The target is a DUF5666 domain-containing protein from Actinomycetes. Its binding site combines β-strands with neighbouring loops and is addressed here by an 85-residue helical minibinder.

Target sequence: MRGTVAALLGCLVLTGCASDWQAEVTYEVTKVYDYKMSAGSDPVKRAQLELSGSAPSGVLAKDSLSPQTVDLADISGSAEVGDKVTCTAKQHSRGATQTNPVQTELSGCRKA

Starting binder sequence: QESLSKEKVIKGMEDVIRANDPDKFEQVLKIFLELMKNAPEEFNFDQFMDVMNKFAQLLKKNKPDVDINFSSEKQIRRYFDHFLQ

In silico complex, binder last:
Amino acid sequence: MRGTVAALLGCLVLTGCASDWQAEVTYEVTKVYDYKMSAGSDPVKRAQLELSGSAPSGVLAKDSLSPQTVDLADISGSAEVGDKVTCTAKQHSRGATQTNPVQTELSGCRKA
Amino acid sequence: QESLSKEKVIKGMEDVIRANDPDKFEQVLKIFLELMKNAPEEFNFDQFMDVMNKFAQLLKKNKPDVDINFSSEKQIRRYFDHFLQ
């Protein structure tokens, strides 16, 4: 009979960096409106997006996730008020002082 | 190296507010001018982003129904570049 040597494991502690967060987030389009950078600028269509349901787990700043504004042209699928839109939402910590809150960047927005 | 004078920031923001929220111009501009009292005389992008984030927080707190929006660094960059012109 041969004995088996059991190796004892060390504790593996992973310290996650909580400086970055990303998830697919579903919004509802609550408003579509014209926006100008100045009186002389051509207007661009913008959509206001509000979170549909609960915030995903691990979000860094829930209050930054919604409401959001994007150019309507950046949403694939011709979105209208009442439509669901899914985007990649990214947050990262940067100078989290009283004057620089965590911001949300949206990309890859498409009509759900 | 881009730098934006305090005067250009104030004029640019007046124009943006007037263009998008004319019915609330006095209310919104007052909030911005109070913020600018202690602002630097010249802004790089990081200083501009700091003041624009403060402004966004004050607008959210006072909850005026306004169309101007500063929800992302990308959007704040658009304002900075526009005001430089």

The target's strands contribute Y33 and Y35, the polar Q68 and T69, and the charged K31, R46, D71 and E105. Its loops add the K36–A39 segment, P67, R94 and the region around N100. The starting binder meets the K36–A39 loop with helix 1 and the N100 region with helix 3. The following loop lies against the strands, and helix 4 reaches from target E105 to M37. All structures and binding effects described here are computed, not measured.

Each mutant is built on the running best, initially the starting binder, and its substitutions are carried forward only if it improves on that design.

Relative to the running best, K60Y makes the predicted interaction with the target weaker. Binder K60, in helix 3, hydrogen-bonds to the backbone of target D63, whereas the tyrosine rests against target P67. Binder S71 gains contacts with target Q68 and T69, but binder D15 and D50 lose their hydrogen bonds to target A39 and N100, and binder Q57 leaves target P101. The new packing apparently does not repay these losses.

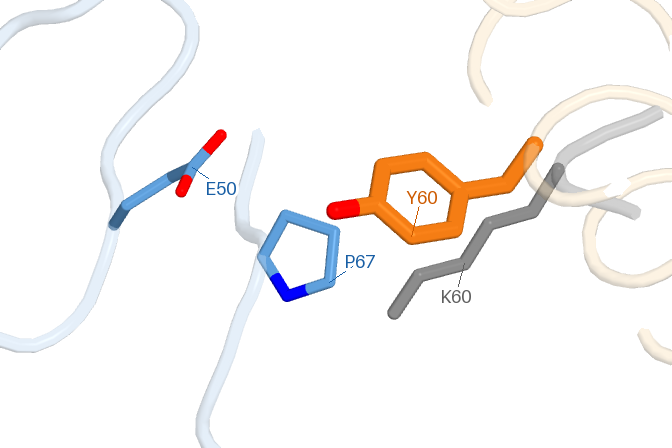
K60Y near target E50 and P67, with the old binder laid onto the new pose, the old side chain in gray, the new one in orange and target residues in blue. In every panel, a dashed line is a polar contact in that particular model; the text follows the consensus of the predictions, so the two can differ.

Q75L seems to diminish affinity in the model. In helix 4, binder Q75 hydrogen-bonds to the backbone of target T69. A leucine side chain cannot make that bond and only grazes target R46 and T69, so a polar contact appears to be given up for little hydrophobic burial. The bond from binder D50 to target N100 also disappears.

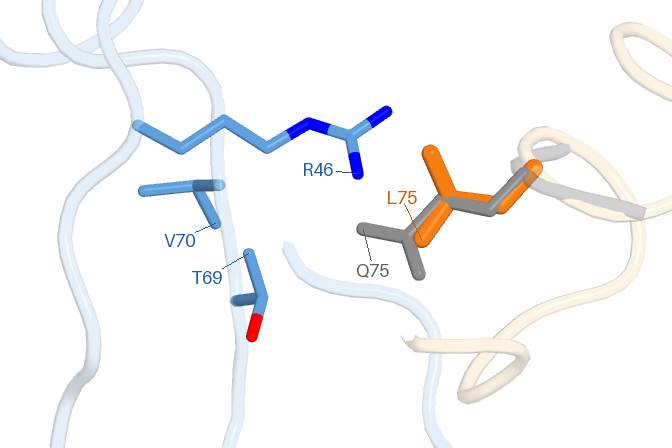
Q75L with target R46, T69 and V70.

N20F probably impairs binding, and by a large predicted margin. Binder N20, in helix 1, fits against target Y35 and K36 and hydrogen-bonds to the K36 backbone. With phenylalanine the binder cannot be placed reliably, which suggests that a bulky ring is a poor replacement for a small amide so close to the target's main chain.

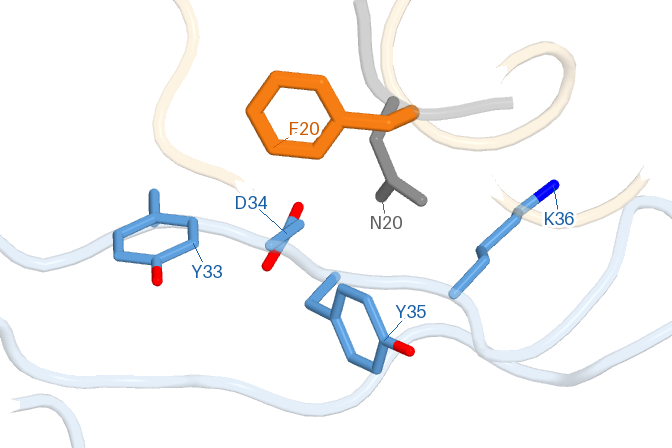
N20F beside target Y33, D34, Y35 and K36.

N53M+K54N makes the modelled interaction neither stronger nor weaker than that of the running best. In helix 3, N53 touches target P101 and hydrogen-bonds to Q103, while M53 lies against target R94, N100 and Q103. Binder N54 reaches target T99, where K54 had no stable partner. The added packing may offset the loss of the Q103 bond and of the contacts made by binder D50 and Q57, although the substitutions cannot be judged separately.

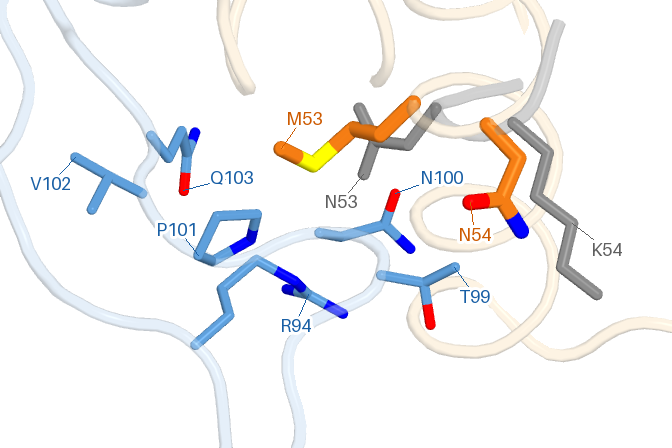
N53M+K54N among target R94 and T99 through Q103.

K60H appears to lower the computed affinity. Histidine lacks the lysine's bond to the target D63 backbone and scarcely reaches target P67, and binder D50 and Q57 again lose their contacts. Taken with K60Y, this suggests that a flexible amine suits the position better than an aromatic ring.

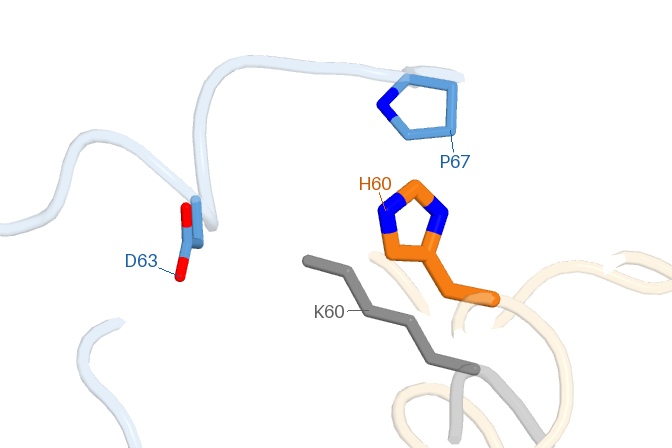
K60H with target D63 and P67.

A19Q+K54G is predicted to make essentially no difference to binding. Binder Q19 retains the alanine's contact with target S38 and extends to A39, while neighbouring N20 stops packing against target K36. Position 54 has no persistent target contact as either lysine or glycine. The small gain and loss may cancel.

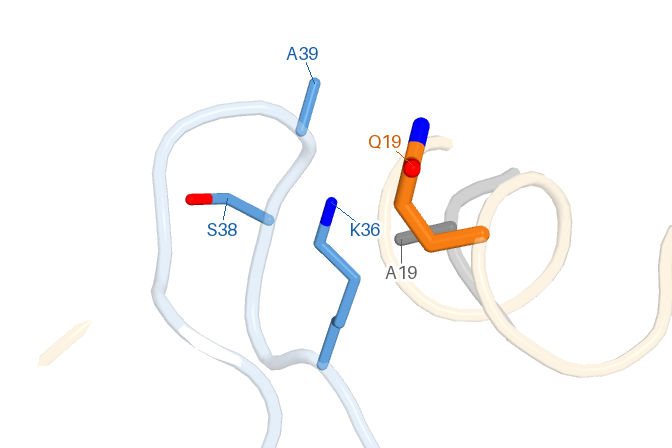
A19Q beside target K36, S38 and A39.

Relative to the running best, N20I makes the predicted interaction much weaker. As with phenylalanine, no trustworthy bound arrangement emerges. Aromatic and branched aliphatic replacements thus both fare badly, pointing to a need for the asparagine's bond to the target K36 backbone, its compact shape, or both.

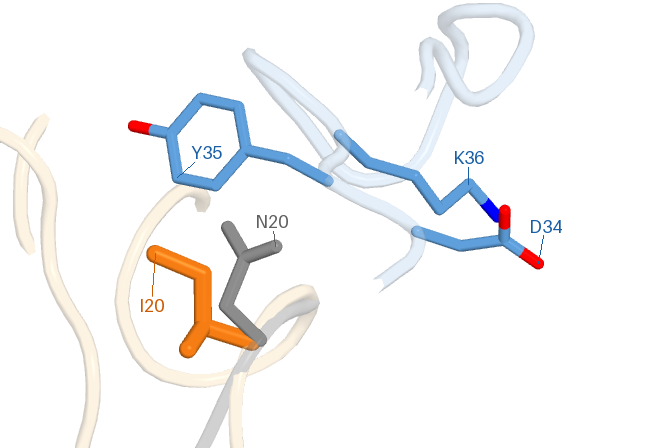
N20I beside target D34, Y35 and K36.

K74G seems to diminish the modelled affinity. Binder K74 only brushes target D74 and E105. The glycine makes a backbone hydrogen bond to E105, while binder D50 loses its bond to target N100. These contacts do not clearly explain the result; glycine may instead destabilize helix 4.

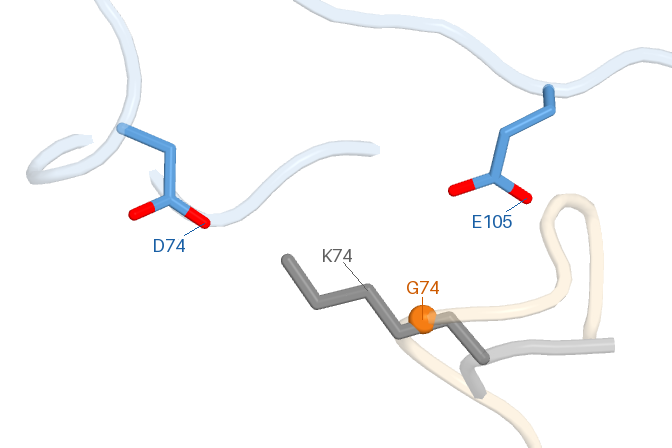
Binder K74G with target D74 and E105.

D15L+H82L is expected to impair binding severely. Binder D15 contacts target S38 and hydrogen-bonds to the A39 backbone, while binder H82 lies against M37 and S38 and bonds to the M37 backbone. Leucine side chains can make neither bond, and the mutant has no dependable docked structure. Stripping polar groups from around this target loop may be responsible, but the effect cannot be assigned to either substitution.

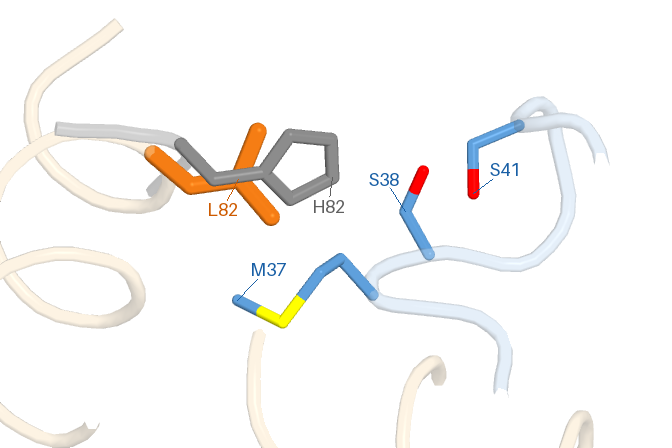
H82L near target M37, S38 and S41.

Q57A leaves the computed interaction about as strong as in the running best. Shortening this helix 3 side chain removes its contact with target P101 and puts nothing in its place, so that contact seems to contribute little. Its loss is therefore unlikely to explain the results at binder position 60.

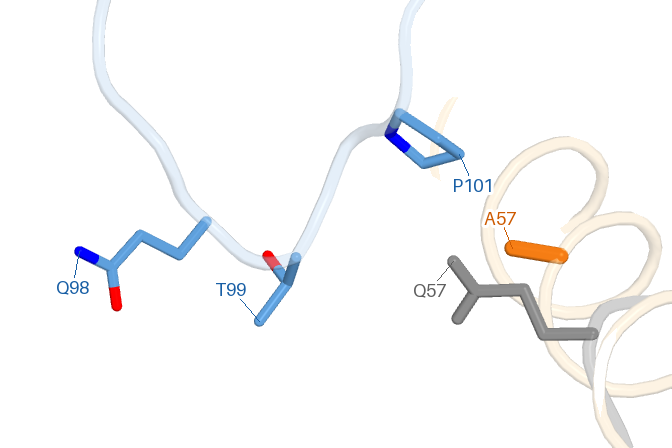
Q57A with target Q98, T99 and P101.

D50N seems to enhance the predicted affinity, and the mutant becomes the running best. Binder D50 hydrogen-bonds to target N100 through its side chain, whereas N50 does so through its backbone. Binder M49 now packs against N100 and binder S71 against target Q68, although binder Q57 and K60 lose their contacts with P101 and D63. Removing the charge while keeping the shape may let helix 3 settle more favorably against this uncharged stretch of loop.

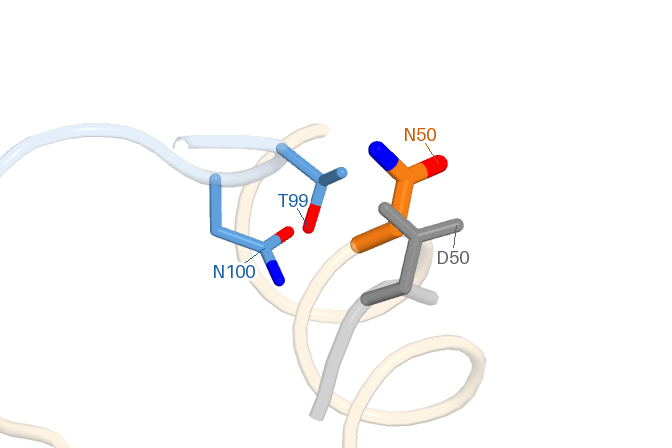
D50N beside target T99 and N100.

N69P probably improves binding, according to the model, and is carried forward with D50N. In the binder loop, N69 touches and hydrogen-bonds to target T69. Proline instead sits against target Y35 and accepts a backbone hydrogen bond from R46. Proline rings pack well on aromatic side chains and restrict backbone motion, and either property could help here. Elsewhere, binder A19 gains contact with target A39, while binder D15 and H82 lose their bonds to the target backbone.

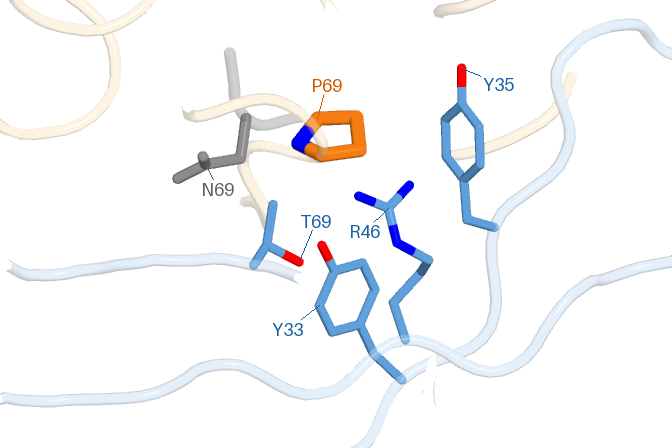
N69P among target Y33, Y35, R46 and T69.

Relative to the running best, V16Q+D67N makes the predicted interaction stronger, and both substitutions are retained. Binder position 16 remains at the fringe of target Y35 and M37, with glutamine also skimming K36. At binder position 67, a salt bridge to target K31 becomes a hydrogen bond, and packing against Y33 persists. Binder D15 regains its bond to target A39, while binder Y79 loses its packing against Y35. A neutral amide may be easier to shield from water beside Y33 than a carboxylate, but neither substitution is tested alone.

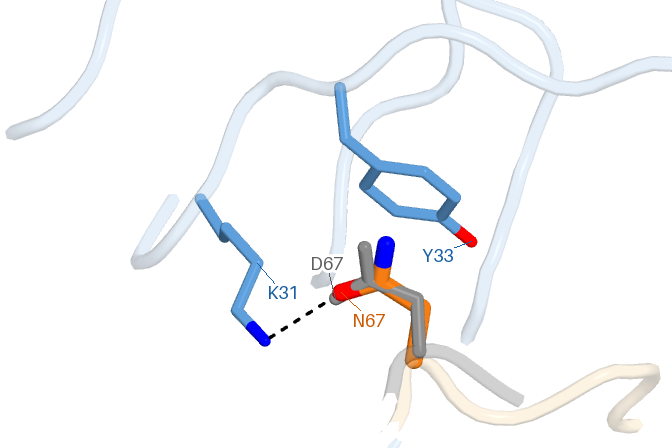
D67N with target K31 and Y33.

N67W+I68Q appears to diminish the computed affinity greatly. Tryptophan keeps neither the K31 bond nor the Y33 packing of binder N67. Binder I68, which by this stage rests against target P67, Q68 and T69, gives way to a glutamine with only glancing contact to target Y33, Q48 and T69. Binder Q16 and N50 gain hydrogen bonds and Y79 regains packing, but these apparently cannot make up for the loop's lost contacts.

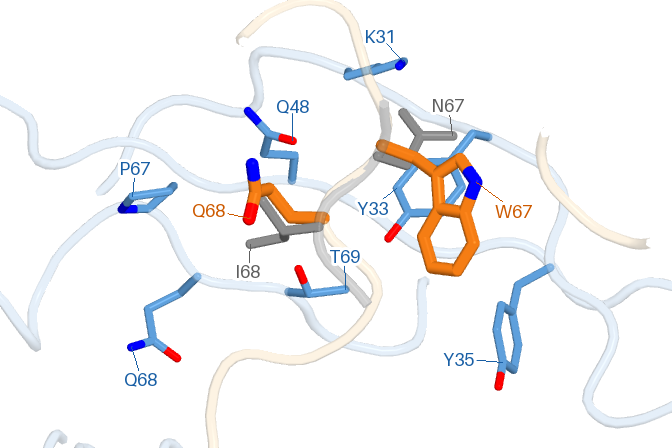
Binder N67W+I68Q near target K31, Y33, Y35, Q48 and P67 through T69.

E73K+Q75Y is predicted to impair binding. Binder E73 forms a salt bridge with target R94; lysine preserves the backbone bond to target E105 but places a positive charge beside that arginine. Binder Y75 exchanges the glutamine's bond to the T69 backbone for one to the D71 backbone and lies against target R46, V70 and D71. Binder K74 gains a salt bridge to target D74, while binder I68 loses part of its packing. Charge repulsion is a plausible cause, though Q75L suggests that replacing Q75 carries its own cost.

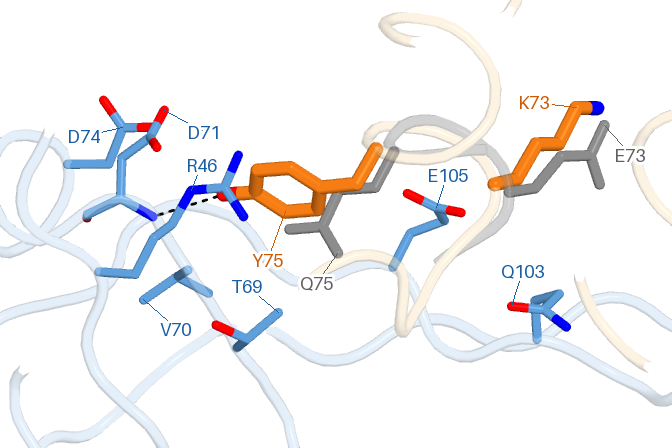
E73K+Q75Y with target R46, T69, V70, D71, D74, Q103 and E105.

Compared with the running best, Q16A+R78E makes the modelled interaction neither stronger nor weaker. Binder A16 stays peripheral, just reaching target M37. Binder R78 pairs with target D71 but also lies near the like-charged R46, whereas E78 has only marginal contact with M37 and R46. Removing an attraction and a repulsion together may leave little net change.

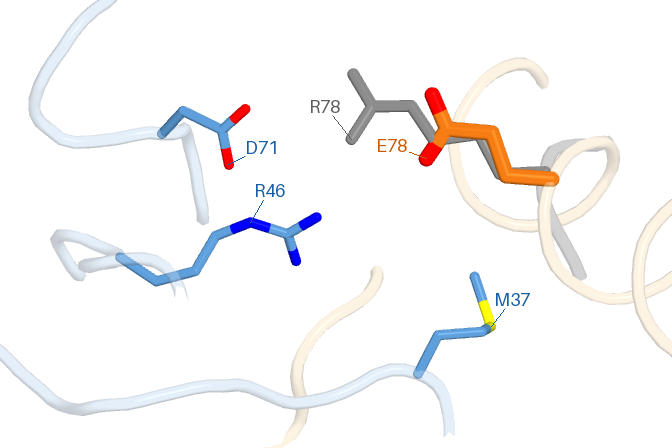
R78E near target M37, R46 and D71.

D15E seems to leave the predicted affinity intact. The longer acid maintains neither the aspartate's packing against target S38 nor its bond to the A39 backbone, which suggests that those contacts are dispensable.

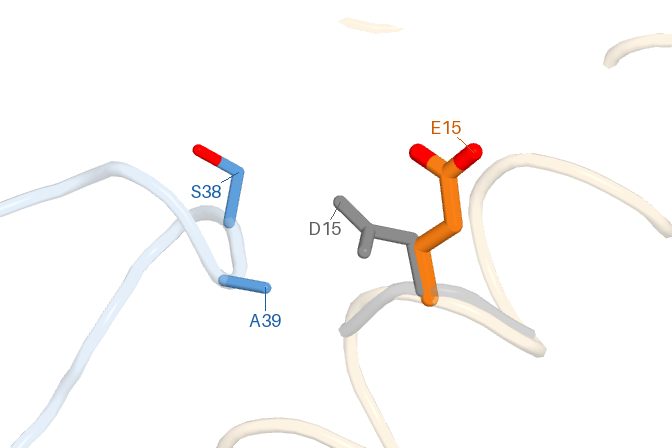
D15E beside target S38 and A39.

D15Q probably makes no difference to binding, as modelled. Glutamine likewise disengages from target S38 and A39. Binder Q16 and P69 gain contacts with target Y35 and binder S72 bonds to E105, while binder A19 and I68 lose some packing. Position 15 appears not to need a negative charge, at least when it stays polar.

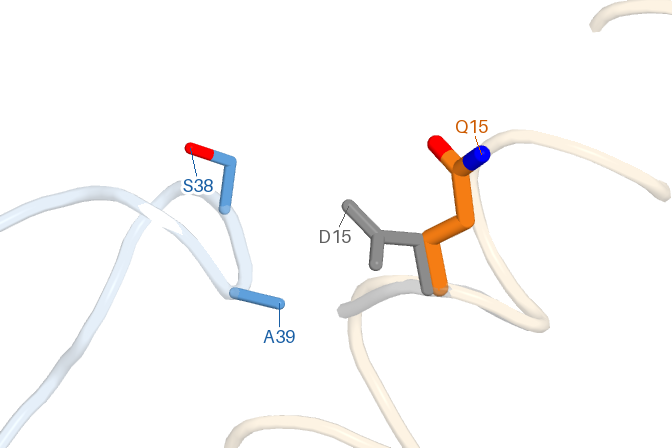
D15Q beside target S38 and A39.

Relative to the running best, R78M makes the predicted interaction neither stronger nor weaker. Methionine gives up the salt bridge to target D71, avoids the like charge of R46 and settles against M37. Binder K60 and P69 gain packing, while D15 and I68 lose contacts. As with the mutant containing R78E, the arginine seems to offer little net benefit between oppositely charged target residues.

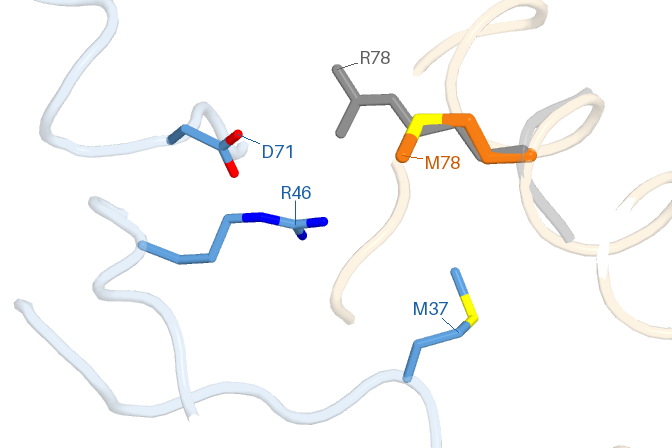
R78M near target M37, R46 and D71.

The best design overall is V16Q+D50N+D67N+N69P. It is predicted to bind far better than the starting binder, and its interface is modelled with confidence.

Final binder sequence: QESLSKEKVIKGMEDQIRANDPDKFEQVLKIFLELMKNAPEEFNFDQFMNVMNKFAQLLKKNKPDVNIPFSSEKQIRRYFDHFLQ

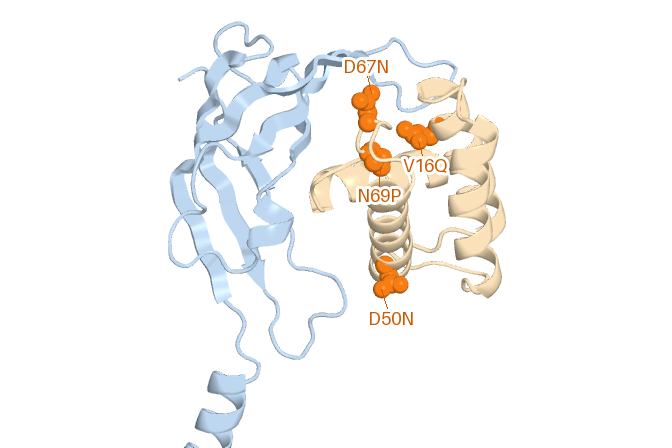
The whole final complex, with the target in pale blue, the binder in pale orange and the side chains that differ from the start as orange spheres.

The predictions favor a binder that meets this target's exposed backbone with compact polar groups. The clearest case is binder N20, whose amide bonds to target K36, followed by Q75, which bonds to target T69. In the binder loop, they favor a neutral amide at 67 beside target K31 and Y33 (introduced together with Q16), a hydrophobic I68 against target P67–T69, and proline at 69 near target Y35 and R46. Of these loop preferences, only proline is supported by a single substitution. In helix 3, asparagine is preferred to aspartate at 50, facing target N100. Binder E73 opposite target R94 and H82 against M37 are reasonable to retain, although the evidence comes from paired substitutions, and binder Y79 contacts Y35 and M37 but is untested.

Binder positions 15, 57 and 78 tolerate some change, as do 16, 19, 53 and 54 in the pairs examined. The predictions disfavor hydrophobic replacements for the amides at 20 and 75, aromatic rings at 60 and glycine at 74. They also disfavor leucines at both 15 and 82, tryptophan at 67 combined with glutamine at 68, and a positive charge at 73 combined with tyrosine at 75.